The target is a bacterial nucleotidyltransferase substrate binding protein like protein.

Target sequence: MPERDEANLLALLDAARRIRRYVSEVSSADEFGSNELVFDATLMNLVVVGEMVSRLTPELRTQHPEIDWQRVKDMRNLIAHDYLGIDAEEVWQICQSDVPLLEAQLEAILRQVQAHKQ

Starting minibinder sequence: KRRNISLEQFRRFIRKILAVLVEEAKATGERDYYLEVAKDIVEEFAEEKGYEEELEDLEELVEEFFAEN

Structure prediction before any mutation:
């Protein structure tokens, strides 16, 4: 495992878990978009998720094609390009579908990585 | 392209990202690594938003943020 891949995977998982925790405090896209603290915290963690994907080695990404790495990187672009005009419904959908899937996938990868270190 | 973000709004956006990275640095003990990641991210965003001339000041912001947190 390249030296930084495990650290970057842990950062990705931590960010995904933070997003899940934050969005659990609201129950709809409208409530999500109206809660400035939850909304902003979620956006910043999505940016970090996308940025950390770019720091994973091509080898790791090739070994795990079940993750749509480009889609994960695109979450960062959505937020960075339109920071002042972000569609809360679009981000809400990402949090309800893409983020839980990513979390589960990252947990599986990290279990494999941790098992090999033993 | 987005042209409506001021330097002050951009600095505020950057600080929010830095808070996430500092949190991760604390959780992992990898402070030096996340400092370098933060600088890389700031350079990428400064280039995208047209604040290359402010990069030295923005990287100083990163250094100060990590030192204070």
């Amino acid at each position: 495992m390249p030296e930084r891949d495990e650290a970057n995977l842990l950062a990705l998982l931590d960010a995904a878990r933070r997003i899940r925790r934050y969005v659990s405090e609201v129950s709809s896209a409208d409530e999500f978009g109206s809660n400035e603290l939850v909304f902003d915290a979620t956006l910043m963690n999505l940016v970090v998720v996308g940025e950390m994907v770019s720091r994973l080695t091509p080898e790791l990404r090739t070994q795990h094609p079940e993750i749509d790495w480009q889609r994960v990187k695109d979450m960062r672009n959505l937020i960075a390009h339109d920071y002042l005009g972000i569609d809360a419904e679009e981000v809400w959908q990402i949090c309800q579908s893409d983020v839980p899937l990513l979390e589960a996938q990252l947990e599986a990868i990290l279990r494999q990585v941790q098992a090999h270190k033993q | 392209k987005r042209r409506n973000i001021s330097l002050e709004q951009f600095r505020r956006f950057i600080r929010k990202i830095l808070a996430v990275l500092v949190e991760e640095a604390k959780a992992t003990g990898e402070r030096d690594y996340y400092l370098e990641v933060a600088k890389d991210i700031v350079e990428e965003f400064a280039e995208e938003k047209g604040y290359e001339e402010e990069l030295e000041d923005l990287e100083e912001l990163v250094e100060e943020f990590f030192a204070e947190n």

All structures and binding outcomes here are computed estimates, and none has been measured.

Problem: The starting binder is our parent sequence. Its loop residue I5 touches target Y83, while in its first helix F13 meets target M44 and Y83, and E23 pairs with target R18. Does mutating I to D at position 5, F to Y at 13 and E to K at 23 hurt binding?

Solution: Yes, predicted binding suffers badly. Y13 keeps the same partners, but D5 loses contact and K23 sits near target R21. Trading a salt bridge for repulsion probably contributes.

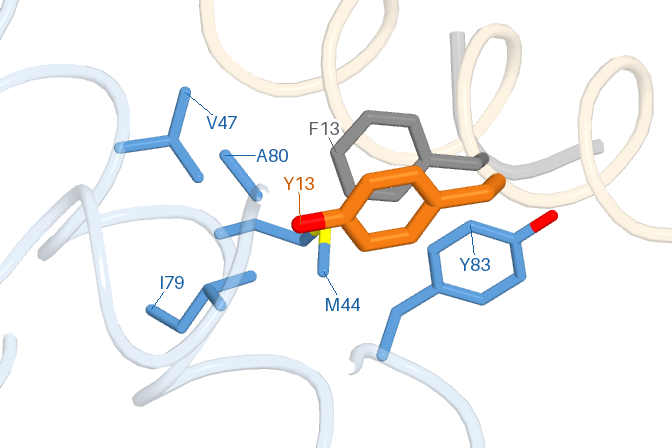
F to Y at position 13 near target M44 and Y83, with the old side chain gray, the new one orange and target residues blue. Each close-up shows one of several predicted models, with close polar atoms joined by dashes; only those that persist from model to model count as bonds in the text.

Problem: Binder R2, in a loop, has no lasting contact, and I41, in the second helix, rests against target E51. Would binding be better or worse after R to S at position 2 and I to L at 41?

Solution: Worse, apparently, in the prediction. L41 adds target V47, while contacts with target Y83 and A11 slip elsewhere. Neither mutation is clearly responsible.

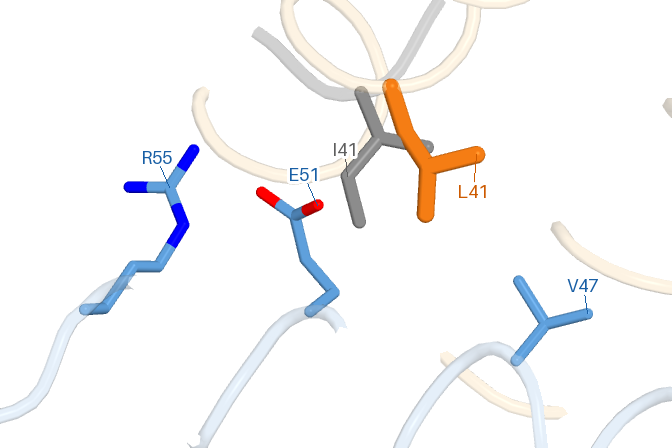
I to L at position 41, beside target V47, E51 and R55.

Problem: Y33, in the binder's second helix, lies against target R4 and hydrogen-bonds to target N8. Would replacing the parent with a variant carrying Y to I at position 33, R to K at 2 and I to S at 5 improve our hit?

Solution: No, a predicted setback. I33 only grazes target A7, K2 and S5 hold nothing, and binder E30 loses its salt bridge to target R4. Isoleucine probably lacks the reach and polar tip useful here.

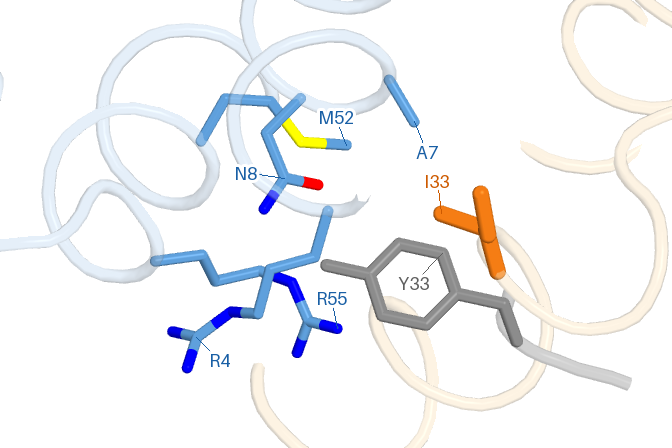
Y to I at position 33, near target R4, A7 and N8.

Problem: Binder F13 covers target M44 and Y83. E44, in the second helix, pairs with target R55 but lies near the like-charged target E51. Is the binder worse after F to I at position 13 and E to T at 44?

Solution: Yes, it is expected to bind worse. I13 retains both partners, while T44 just brushes target R76. The salt bridge may be going without adequate replacement.

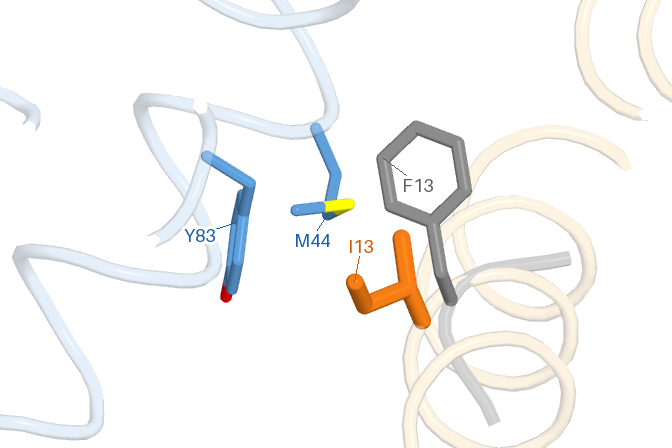
F to I at position 13, against target M44 and Y83.

Problem: In the binder's first helix, L21 touches target V48, and E24 lies against target A11 and the like-charged D14 while pairing with R18. What is the effect of L to E at position 21 and E to R at 24?

Solution: Negative, by prediction. R24 forms a salt bridge with target D14 instead of R18, and E21 hardly reaches target V48. Putting a charge beside that greasy valine may be costly.

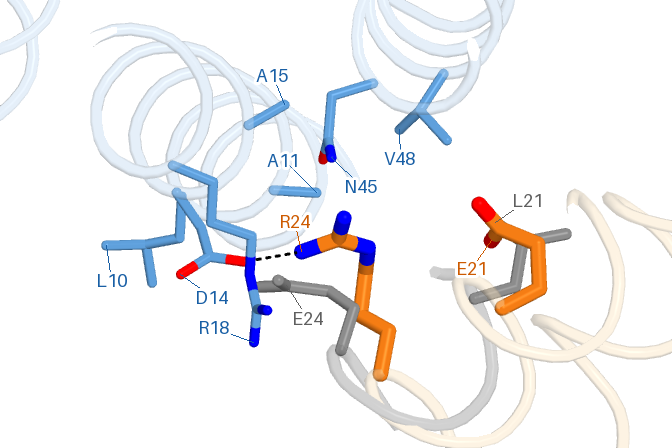
L to E at position 21 and E to R at 24, near target D14, R18 and V48.

Problem: Binder F13 meets target M44 and Y83, I41 meets target E51, and K49, in the second helix, hydrogen-bonds to the backbone of target A80. Are F to L at position 13, I to R at 41 and K to N at 49 together affinity-enhancing, affinity-reducing or affinity-neutral?

Solution: Strongly affinity-reducing, as modelled. No reliable bound arrangement emerges, so contacts cannot explain it. Arginine might crowd a site flanked by target arginines.

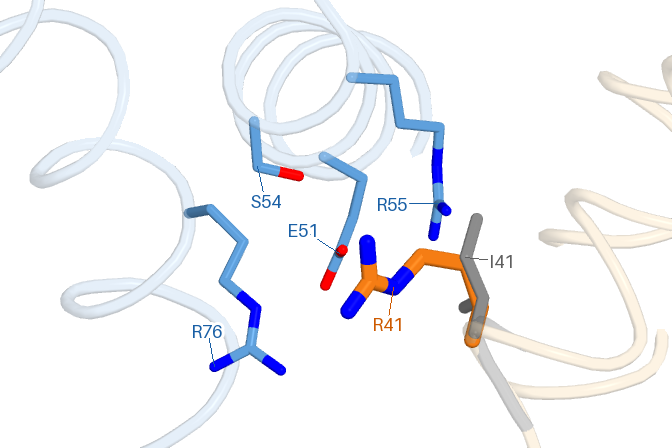
I to R at position 41, overlaid on the parent's pose, near target E51, R55 and R76.

Problem: K16, in the binder's first helix, pairs with target D40 and touches M44. The binder's own D40, in its second helix, pairs with target R55, and Y33 holds target R4 and N8. Does mutating K to Q at position 16, Y to R at 33 and D to N at 40 hurt binding?

Solution: Yes, predicted binding falls sharply. Q16 hydrogen-bonds to target Y83, and R33 to target A7 and N8, but N40 makes little contact. These bonds apparently cannot replace the lost salt bridges, which include binder E30's to target R4.

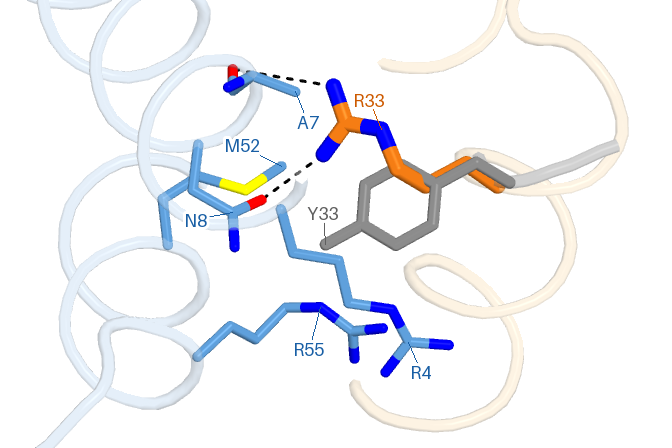
Y to R at position 33, near target R4, A7 and N8.

Problem: Binder Y34, in the second helix, touches target A11 and hydrogen-bonds to the backbone of target A7. I5 and I41 meet target Y83 and E51, respectively. Would binding be better or worse after I to R at position 5, Y to S at 34 and I to V at 41?

Solution: Worse, the prediction says. V41 still meets target E51, but R5 and S34 find no stable partner. Serine is probably too short to stand in for tyrosine.

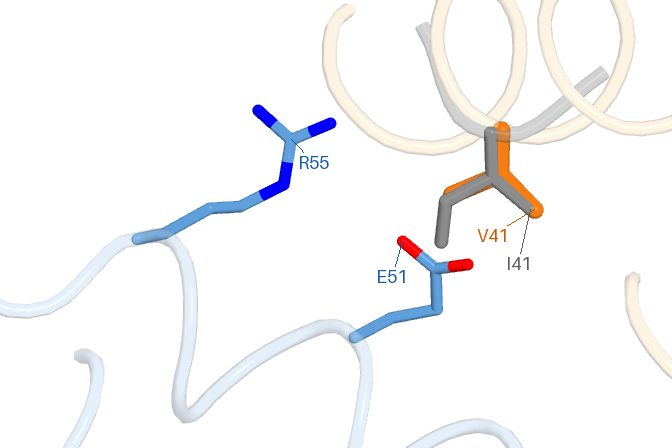
I to V at position 41, beside target E51 and R55.

Problem: Binder K16 pairs with target D40, while R2 has no regular partner. Would a variant with R to K at position 2 and K to E at 16 improve on the parent?

Solution: No, a computed step backward. E16 still touches target M44 but now faces target D40 with the same charge. Since K2 stays unengaged, that reversal is the likelier cause.

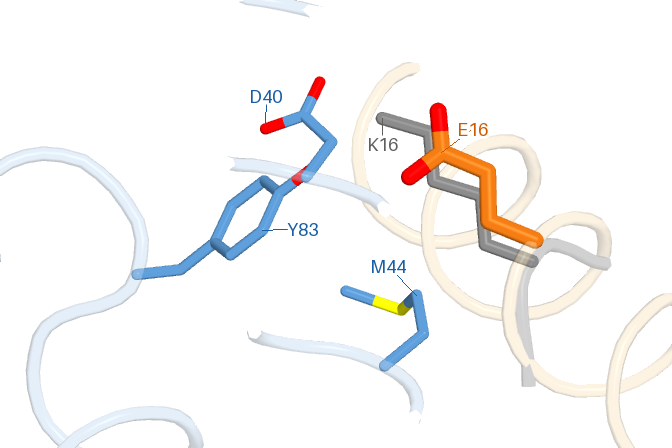
K to E at position 16, near target D40, M44 and Y83.

Problem: V20, in the binder's first helix, sits against target M44, N45 and V48, and E44 pairs with target R55. Is the binder worse after V to I at position 20 and E to M at 44?

Solution: Yes, predicted binding is far worse. I20 keeps its neighbours, and binder M44 turns to target R76 and A80, leaving R55. Binder E48 also loses its salt bridge to target R76. Crowding at position 20 is possible, but the contacts do not settle it.

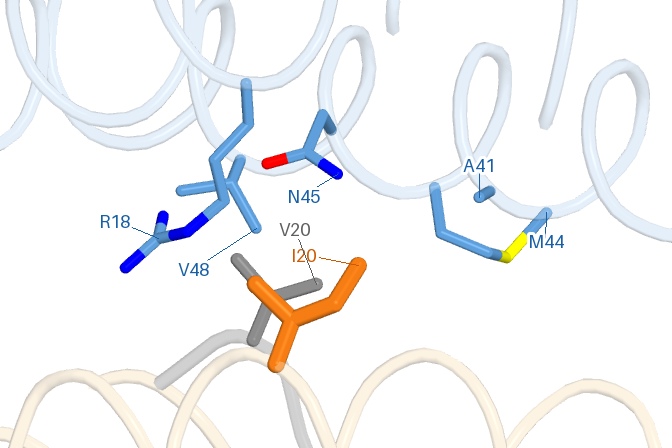
V to I at position 20, against target M44, N45 and V48.

Problem: Binder F13 covers target M44 and Y83, Y33 holds target R4 and N8, and E44 pairs with target R55. What is the effect of F to I at position 13, Y to H at 33 and E to I at 44?

Solution: Strongly negative, as computed. The variant finds no convincing placement, leaving no contacts to interpret. Disturbing several patches together may be too much.

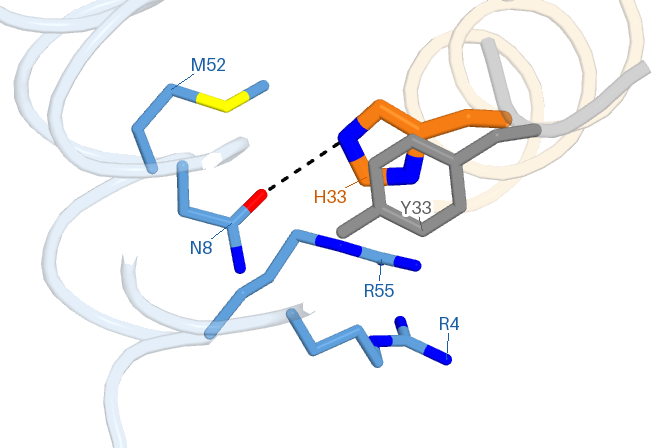
Y to H at position 33, near target R4 and N8.

Problem: E30, in the loop between the binder's first and second helices, pairs with target R4. E48, in the second helix, pairs with target R76. How would you categorise E to R at position 30 plus E to K at 48?

Solution: Affinity-reducing, by prediction. R30 only skims target A7, and K48 hydrogen-bonds to target N77 but sits near the positive R76. These target arginines seem to prefer acidic neighbours.

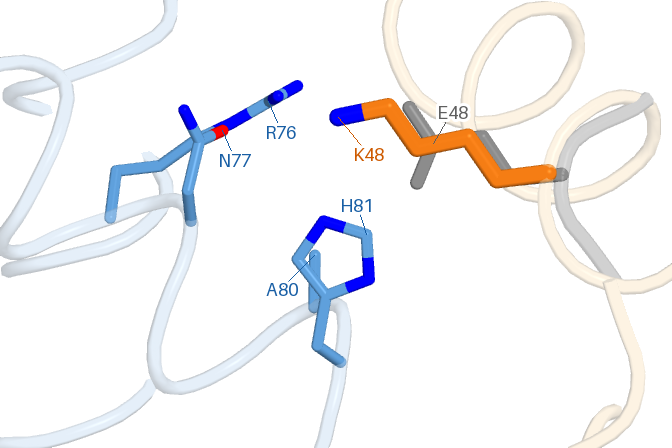
E to K at position 48, near target R76 and N77.

Problem: Binder K1, at the loop-like start of the chain, has no lasting contact. E24 and E44 pair with target R18 and R55, but lie near target D14 and E51, respectively. Does mutating K to S at position 1, E to M at 24 and E to F at 44 hurt binding?

Solution: No, it is predicted to help, and this variant becomes the parent sequence. S1 stays free, M24 nestles against target A11 and V48, and F44 lies on target R76 and A80. Nonpolar contact with less acidic repulsion plausibly outweighs the lost salt bridges. Methionine at 44 reached the same partners in a poorer variant, so those contacts alone guarantee nothing.

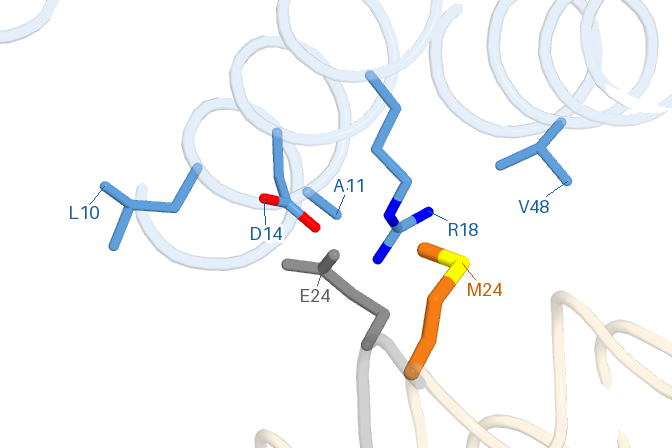
E to M at position 24, near target A11, D14, R18 and V48.

Problem: In this parent, first-helix I17 touches target M44, and I41 touches target V47 and E51. Would binding be better or worse after I to L at both positions 17 and 41?

Solution: Better, as modelled, and this becomes the parent sequence. L17 adds target V47 and L41 adds target R76, suggesting a snugger fit. L41 appeared earlier in a poorer variant, so any benefit may depend on its neighbours.

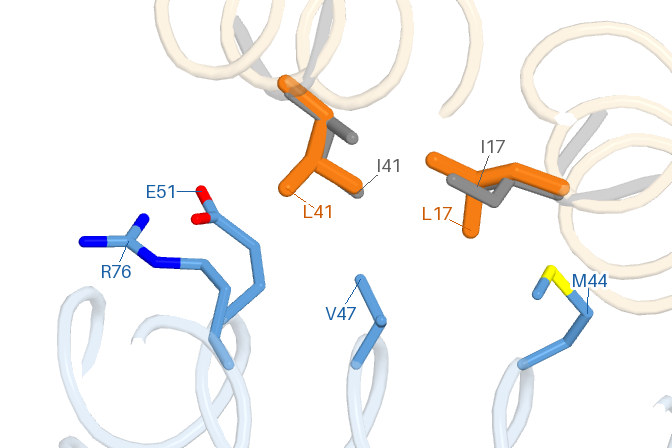
I to L at positions 17 and 41, around target M44, V47, E51 and R76.

Problem: Binder A27, in the first helix, has no regular contact, and Y33 still holds target R4 and N8. Would a variant with A to D at position 27 and Y to F at 33 improve our hit?

Solution: No, it is a predicted lateral change, so the parent stays. D27 pairs with target R18, while F33 touches target A7, N8 and A11 without the hydrogen bond. Binder E30 also lets go of target R4. Gains and losses may cancel.

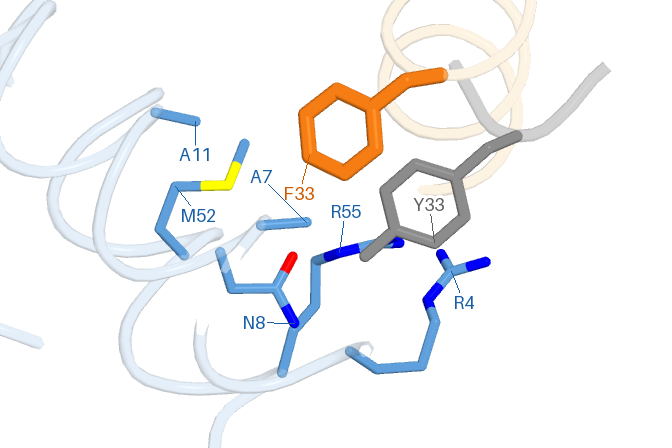
Y to F at position 33, near target A7, N8 and A11.

Problem: Binder Y33 hydrogen-bonds to target N8, and E36, also in the second helix, grazes target R55. Is the binder worse after Y to F at position 33 and E to S at 36?

Solution: Yes, it is expected to bind worse. F33 retains only target R4, and S36 remains marginal. The missing hydroxyl may matter more without D27 to compensate.

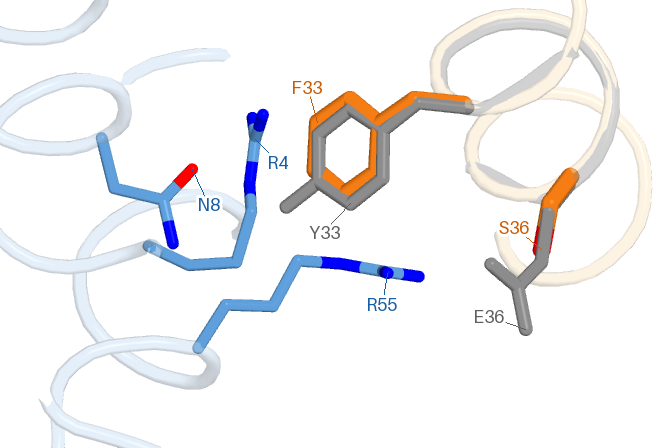
Y to F at position 33 and E to S at 36, near target R4, N8 and R55.

Problem: Binder I5 now touches target L84, and E36 hardly reaches target R55. What is the effect of I to M at position 5 and E to S at 36?

Solution: Neutral, by prediction, so the parent stays. M5 spans target Y83 and L84, and S36 changes little. This hints that F33 caused the previous decline, though M5 could mask a cost of S36.

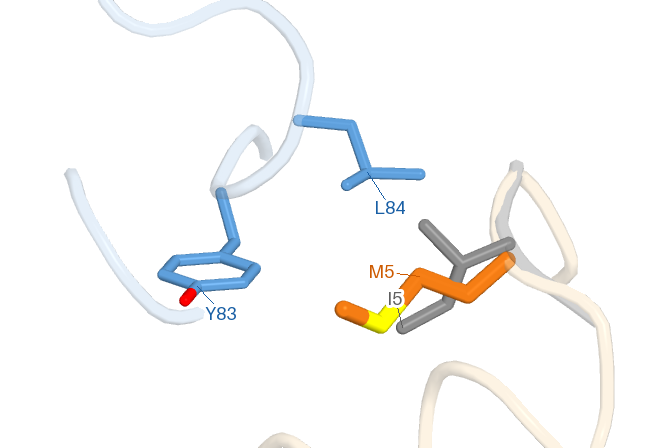
I to M at position 5, beside target Y83 and L84.

The best design carries S1, L17, M24, L41 and F44, with a confidently modelled interface and predicted binding far better than at the start.

Final sequence: SRRNISLEQFRRFIRKLLAVLVEMAKATGERDYYLEVAKDLVEFFAEEKGYEEELEDLEELVEEFFAEN

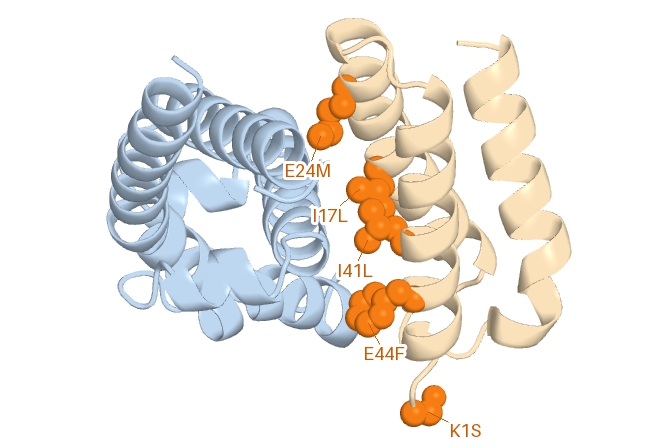
The final complex, with the target pale blue, the binder pale orange and side chains that differ from the start as orange spheres.

Although mutations always come in combination, the predictions favor a nonpolar centre: binder F13 and L17 around target M44, M24 between target A11 and V48, and L41, F44 and F45 across target V47, R76 and A80. Position 5 suits isoleucine or methionine beside target L84.

Around that centre, they favor complementary charges, with binder K16 facing target D40, and binder E30 and D40 facing target R4 and R55. They also favor tyrosine at 33 for bonding to target N8, with binder Y34 against target M52 and K49 bonding to the backbone of target A80. They disfavor reversing charges at 16, 23, 30 or 48, adding charge to nonpolar contacts, and shrinking the tyrosines.